Tuning a nanobody against an ANR family transcriptional regulator

The starting design is a 126-residue nanobody that sits with its CDR3 loop against a helical face of its target, an ANR family transcriptional regulator from Pasteurellaceae. Every structure and outcome here is computed, with nothing measured in a lab.

Target sequence: MDEKEQKHKEVAEKAAETERNGDYEKAARYWTKASLLTAKSAEFNWCNARSQFCQRMATRPFTGASK

Starting nanobody: QVQLVESGGGLVQAGDSLRLSCAASGRTFSDYNMGWFRQALGKEREFVAVISSSGGSTYYTDSVKGRFTISRDNAKNTVYLQMNSLKPEDTAVYYCARDVMRNGPPNVDDDLYAYWGQGTQVTVSS

Structure prediction before any mutation:
Amino acid sequence: MDEKEQKHKEVAEKAAETERNGDYEKAARYWTKASLLTAKSAEFNWCNARSQFCQRMATRPFTGASK
Amino acid sequence: QVQLVESGGGLVQAGDSLRLSCAASGRTFSDYNMGWFRQALGKEREFVAVISSSGGSTYYTDSVKGRFTISRDNAKNTVYLQMNSLKPEDTAVYYCARDVMRNGPPNVDDDLYAYWGQGTQVTVSS
């Protein structure tokens, strides 16, 4: 079993949970961490897209969109 | 990709000084907070120091305050850790880390860093 891919799954789950909790600064950091733990390009691209989204959310003023 | 390369480690005696350097790749180094962490044999990696992207703010773990100084040279894409009055308890592999967030708040939790160097060994004999 690929230990790196197992760690990737764990970190991505933590990133998703953190994002659901609205802590976008931490979620962005976890998503980038997850992206570096996989050799699969689809997962790499997905994690980086989520990181970029979370980074944008962390810098936006509240607009009510996240109710 | 971000690459971080630490240097300056070695074997020294208690009371000695060492300066660690961490060379970072890329042209946006000055946008990011940088940190130093360490891991002693058989222990979890722990926070040592962090410096803000501008260099205007620094934070240290209590056991190194007054002995260690973190600094950065944004023109050289390099962060430093000046370690004075070294103790055997400072023996560890020292890692440089870079934040993900541009101009984000400094953070001391190693779990939140994605970009790491390979580490440099510091051994302090009594």
């Amino acid at each position: 079993m690929d230990e790196k891919e197992q760690k990737h799954k764990e970190v991505a789950e933590k990133a998703a949970e953190t994002e659901r909790n609205g802590d976008y600064e931490k979620a962005a950091r976890y998503w980038t961490k997850a992206s570096l733990l996989t050799a699969k390009s689809a997962e790499f691209n997905w994690c980086n897209a989520r990181s970029q989204f979370c980074q944008r959310m962390a810098t936006r003023p509240f607009t009510g969109a996240s109710k | 990709q971000v690459q971080l390369v630490e240097s300056g480690g070695g074997l020294v005696q208690a009371g000695d000084s060492l300066r660690l350097s961490c060379a970072a790749s890329g042209r946006t180094f000055s946008d990011y907070n940088m940190g130093w962490f360490r891991q002693a044999l058989g222990k979890e990696r722990e926070f040592v120091a962090v410096i803000s992207s501008s260099g205007g703010s620094t934070y240290y773990t209590d056991s190194v305050k007054g002995r260690f100084t973190i600094s950065r040279d944004n023109a050289k894409n390099t962060v430093y850790l000046q370690m004075n009055s070294l103790k055997p308890e400072d023996t560890a592999v020292y890692y440089c880390a870079r934040d993900v967030m541009r101009n984000g708040p400094p953070n001391v939790d190693d779990d939140l860093y994605a970009y790491w160097g390979q580490g440099t060994q510091v051994t302090v004999s009594s």

Numbering is sequential along each chain and follows no antibody scheme. The binder's Asp99 forms a salt bridge with target Arg29, and its Val100, Met101 and Pro105 gather around the same arginine. Further along the loop, Asp111 bonds to target Tyr30 and Lys33, Leu112 rests on target Lys26, Arg29 and Tyr30, and Ala114 and Tyr115 together cover target Thr32, Lys33 and Leu36. Each variant is made from and compared with the baseline, the best design so far.

Problem: How does predicted affinity change with D99Y and D111R together?

Solution: It falls sharply, and the baseline stays. Both binder aspartates pair with positive target residues, Arg29 and Lys33, and the variant has no reliable placement. Losing those salt bridges and adding a positive charge is a likely cause, though neither mutation can be singled out.

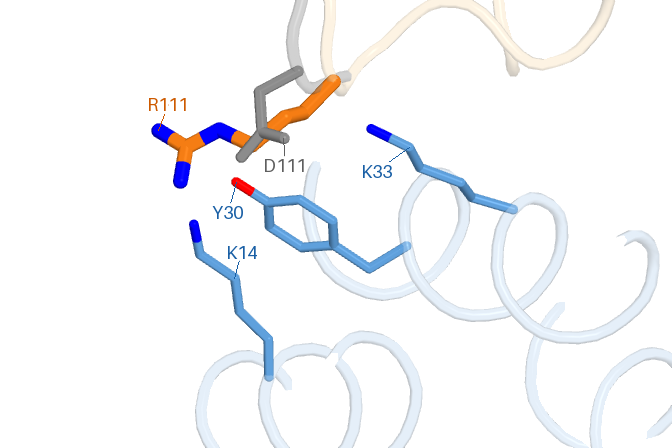
D111R is shown with target Lys14, Tyr30 and Lys33, with the old side chain gray, the new one orange and target residues blue. These views use one predicted model apiece and draw its polar contacts as dashes; the text follows the consensus of the predictions, so the two can differ.

Problem: How does binding shift, if at all, with D111W alone?

Solution: Predicted binding shifts far downward, so Asp111 stays. Tryptophan cannot reproduce the carboxylate's hydrogen bond to target Tyr30 and salt bridge to Lys33. That loss, or the added bulk, may explain why no convincing complex emerges.

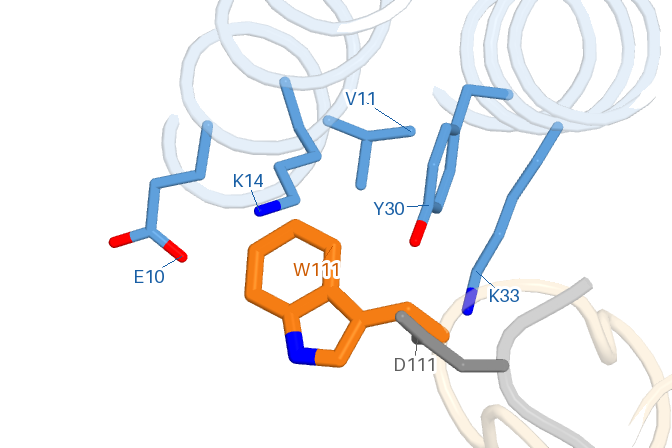
D111W is shown with target Tyr30, Lys33 and nearby residues.

Problem: Is A114L bad news for binding?

Solution: No, predicted binding rises, and this variant becomes the baseline. Binder Ala114 touches target Thr32 and Lys33, whereas leucine lies against Lys33, Leu36 and Leu37, plausibly covering a hydrophobic patch beyond alanine's reach. Among other adjustments, binder Val100 moves from target Arg29 to Leu36, and binder Asp111 loses its salt bridge but keeps its hydrogen bonds.

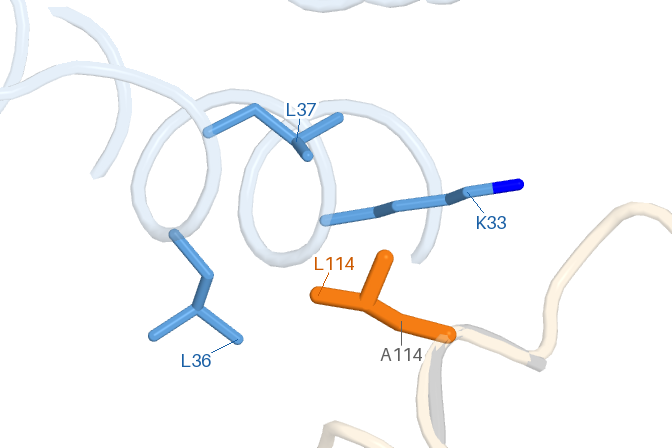
A114L is shown with target Lys33, Leu36 and Leu37.

Problem: Does P105I disrupt the binder's association with the target?

Solution: Yes, predicted association weakens, so Pro105 stays. Isoleucine keeps the backbone hydrogen bond to target Arg29 and adds one to Glu25, but gives up proline's packing against Glu25. That packing, or the ring's stiffening of the loop, may be worth more than the new bond.

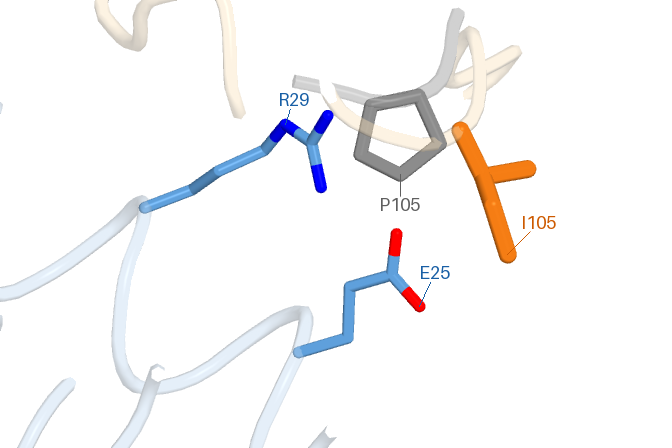
P105I is shown with target Glu25 and Arg29.

Problem: What happens to predicted affinity with L114W and Y115W?

Solution: It falls, and neither mutation is kept. Binder Trp114 still meets target Lys33, Leu36 and Leu37, but Trp115 loses the tyrosine's contact with Leu36. Binder Tyr113 also loses a backbone hydrogen bond to target Lys33, suggesting that the larger rings unsettle this stretch of the loop.

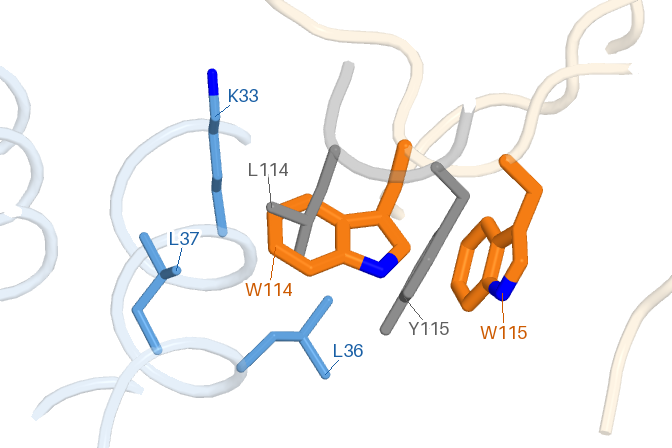
L114W and Y115W are shown with target Lys33, Leu36 and Leu37.

Problem: Which way, if any, does M101K shift binding?

Solution: Predicted binding shifts steeply downward, and Met101 stays. Methionine nestles against target Ala28, Arg29 and Gln55, while the lysine variant cannot be placed with confidence. Lysine is similarly long and flexible, so its positive charge beside Arg29 is the likely trouble.

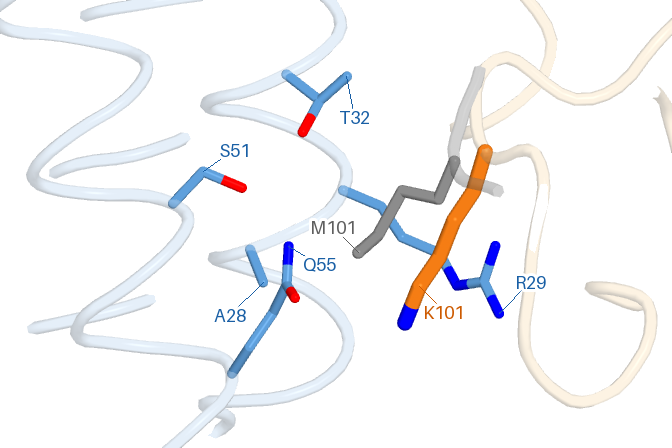
M101K is shown with target Ala28, Arg29, Thr32, Ser51 and Gln55.

Problem: Does L114Q spell trouble for binding?

Solution: Yes, predicted binding suffers greatly, and Leu114 stays. Its contacts with target Lys33, Leu36 and Leu37 give way to an uncertain arrangement. Glutamine is close to leucine in size but polar, which suggests that this patch needs a hydrophobic partner.

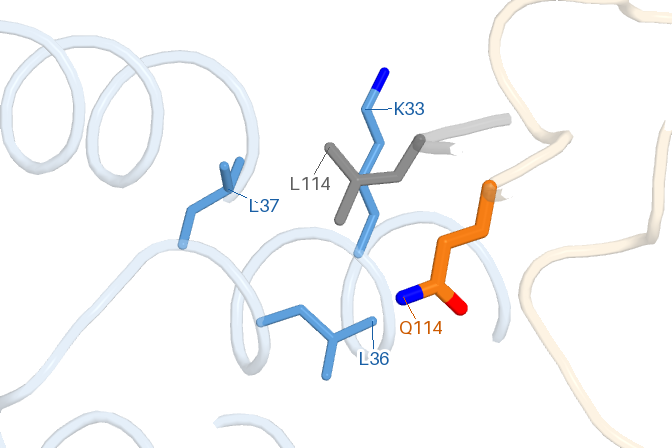
L114Q is shown with target Lys33, Leu36 and Leu37.

Problem: Is association disrupted by L112F?

Solution: Yes, predicted association is severely disrupted, so Leu112 stays. Leucine fits among target Lys26, Arg29 and Tyr30, and with phenylalanine the binder finds no dependable position. Both are hydrophobic, so the broad, rigid ring is probably a poor match in shape.

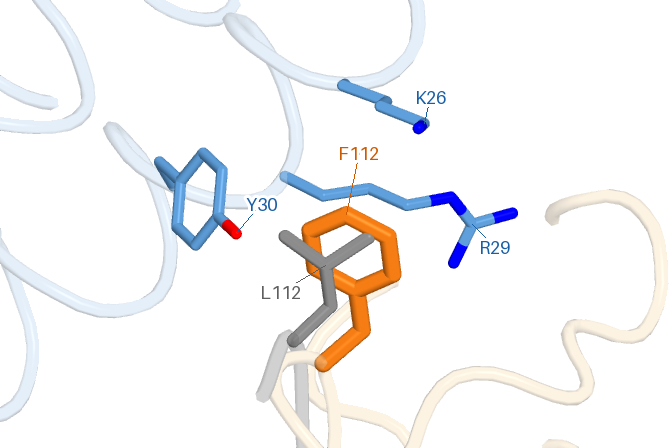
L112F is shown with target Lys26, Arg29 and Tyr30.

Problem: How does predicted affinity respond to L112Y with Y113Q?

Solution: It drops steeply, and the baseline stands. No trustworthy interface replaces binder Leu112's packing and Tyr113's backbone bond to target Lys33. The result agrees with a ring fitting poorly at binder position 112, but the contribution of Y113Q is unknown.

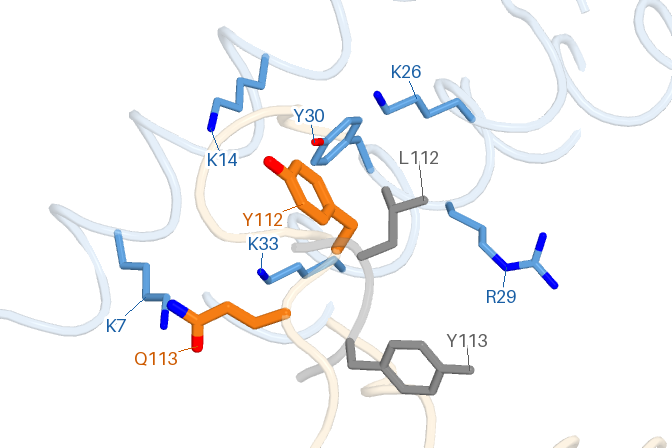
L112Y and Y113Q are shown with target Lys26, Arg29, Tyr30, Lys33 and nearby residues.

Problem: Does binding shift with L114W alone?

Solution: Predicted binding shifts far downward, and Leu114 stays. Tryptophan touches the same target residues as leucine, but binder Val100 leaves target Leu36, binder Asn107 leaves target Arg29, and binder Asp109 loses a salt bridge to target Lys26. Its bulk may displace the loop, although other contacts form. The contacts do not clearly explain why the loss is milder alongside Y115W.

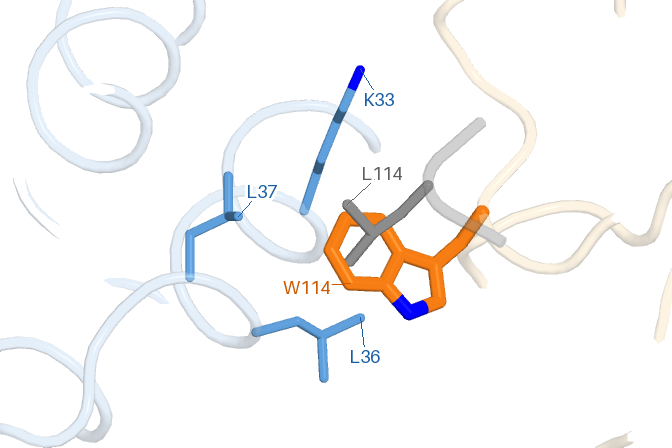
L114W is shown with target Lys33, Leu36 and Leu37.

Problem: Are N33Q and Y115K together bad news for binding?

Solution: Yes, predicted binding suffers, and neither is kept. Binder residue 33, in CDR1, only grazes target Arg29 before and after. Binder Lys115 loses the tyrosine's hold on target Leu36, and the nanobody shifts position. That lost packing is a plausible cause, but neither mutation is tested alone.

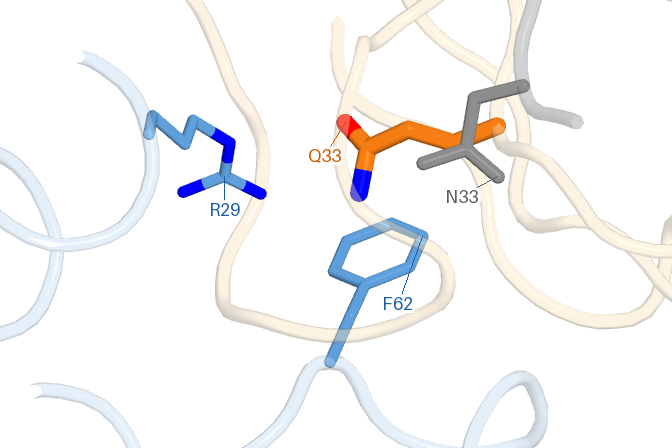
N33Q is shown with target Arg29 and Phe62.

Problem: Does G104Y interfere with association?

Solution: No, predicted association is promoted, and Tyr104 joins Leu114 in the baseline. Glycine hardly reaches target Arg29, whereas tyrosine lies against target Glu25, Arg29 and Gln55. The ring appears to cover unused surface, enough to outweigh the loss of binder Asp109's salt bridge to target Lys26.

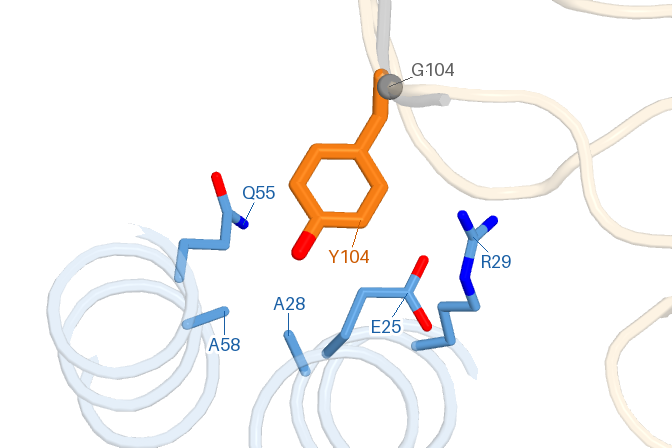
G104Y is shown with target Glu25, Ala28, Arg29, Gln55 and Ala58.

Problem: What do P106L and N107T do to predicted affinity?

Solution: It rises, and both enter the baseline. Before and after, binder residue 106 just brushes target Arg29 and residue 107 rests against it. The contacts therefore do not explain the gain, and neither mutation can take the credit alone.

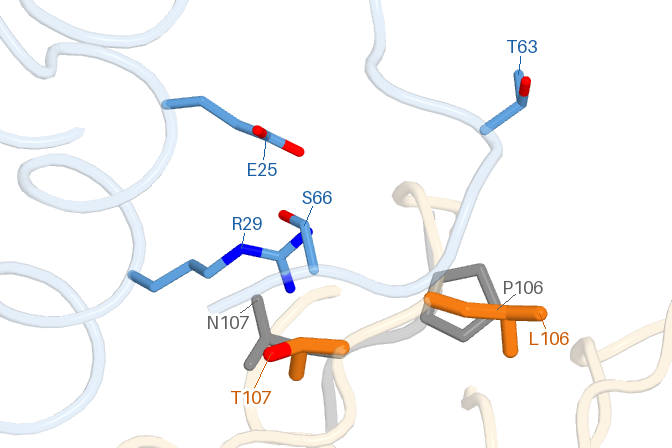
P106L and N107T are shown with target Glu25, Arg29, Thr63 and Ser66.

Problem: How, if at all, do D109N and D110Y shift binding?

Solution: Predicted binding shifts sharply downward, so both aspartates stay. Binder Asp109 only skims target Lys26 and Tyr30, and neither Asp110 nor the replacements make lasting contact. Yet the nanobody moves, parting its Met101 from target Ala28 and its Tyr104 from target Glu25. The aspartates may shape the loop or complement this face's positive charge.

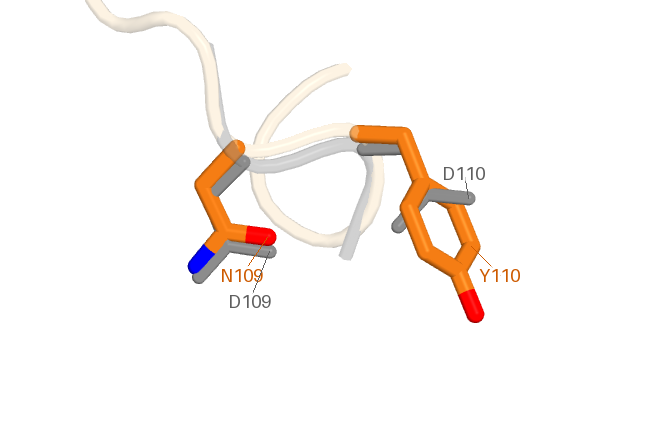
D109N and D110Y are shown, with no target residue near enough to be drawn.

Problem: Does binding suffer with D111P and Y113N?

Solution: Yes, predicted binding suffers heavily, and the baseline stands. Binder Asp111 and Tyr113 both make backbone hydrogen bonds to target Lys33, and the variant has no credible placement. Proline removes the side chain that bonds to target Tyr30 and may distort the backbone, though Y113N could also contribute.

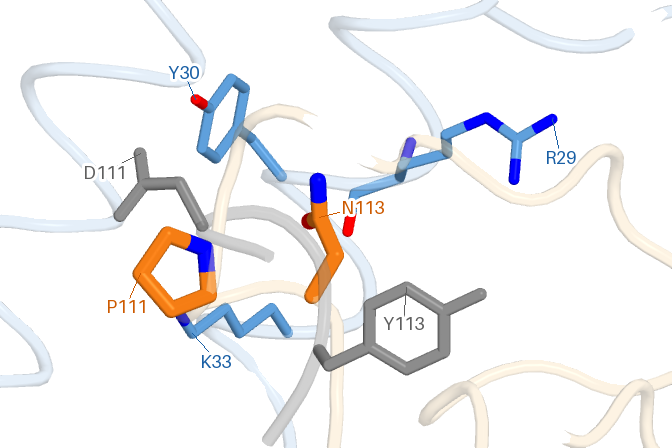
D111P and Y113N are shown with target Arg29, Tyr30 and Lys33.

Problem: Does V100L disturb association with the target?

Solution: Yes, predicted association weakens, and Val100 stays. Valine touches target Thr32 and Leu36, while leucine trades Thr32 for Lys33. Binder Asp111 regains its salt bridge to that lysine, but binder Tyr113 loses its backbone bond to it, so the longer side chain may nudge the lysine into a less favorable position.

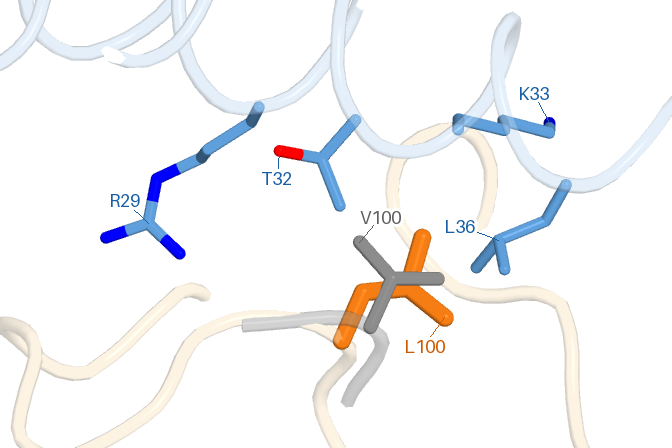
V100L is shown with target Arg29, Thr32, Lys33 and Leu36.

The best design overall carries G104Y, P106L, N107T and A114L. It is predicted to bind far better than the starting design, and its interface is modelled with confidence.

Final nanobody: QVQLVESGGGLVQAGDSLRLSCAASGRTFSDYNMGWFRQALGKEREFVAVISSSGGSTYYTDSVKGRFTISRDNAKNTVYLQMNSLKPEDTAVYYCARDVMRNYPLTVDDDLYLYWGQGTQVTVSS

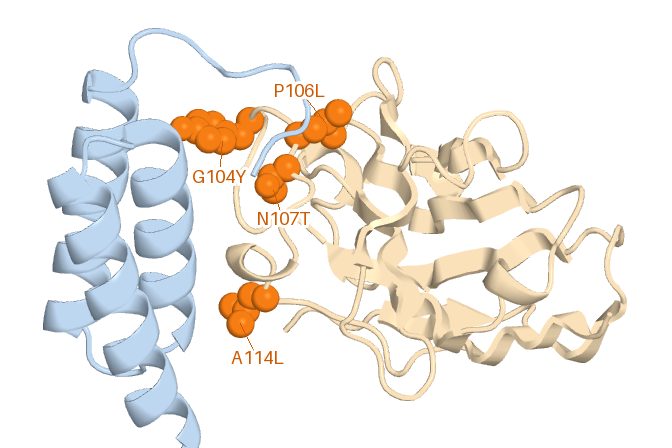
The final complex is shown with the target pale blue, the binder pale orange and side chains that differ from the start as orange spheres.

The predictions favor a CDR3 that surrounds target Arg29 and covers the hydrophobic patch at target Leu36 and Leu37. Around the arginine, that means an acidic Asp99, an uncharged Met101, an aromatic Tyr104 and proline at 105 in the binder, with Leu106 and Thr107 favored as a pair. At the patch, it means a medium-sized hydrophobic leucine at binder position 114, supported by the compact Val100 and by Tyr115. Between these areas, binder Leu112 supplies aliphatic packing, while Asp111 hydrogen-bonds to target Tyr30 and shares with Tyr113 the backbone bonding to target Lys33.

They disfavor rings at binder position 112, tryptophan or glutamine at 114, leucine at 100, positive charge at 101 and replacement of Asp111. They also favor keeping the binder's acidic pair Asp109 and Asp110, even though it makes little direct contact with the target.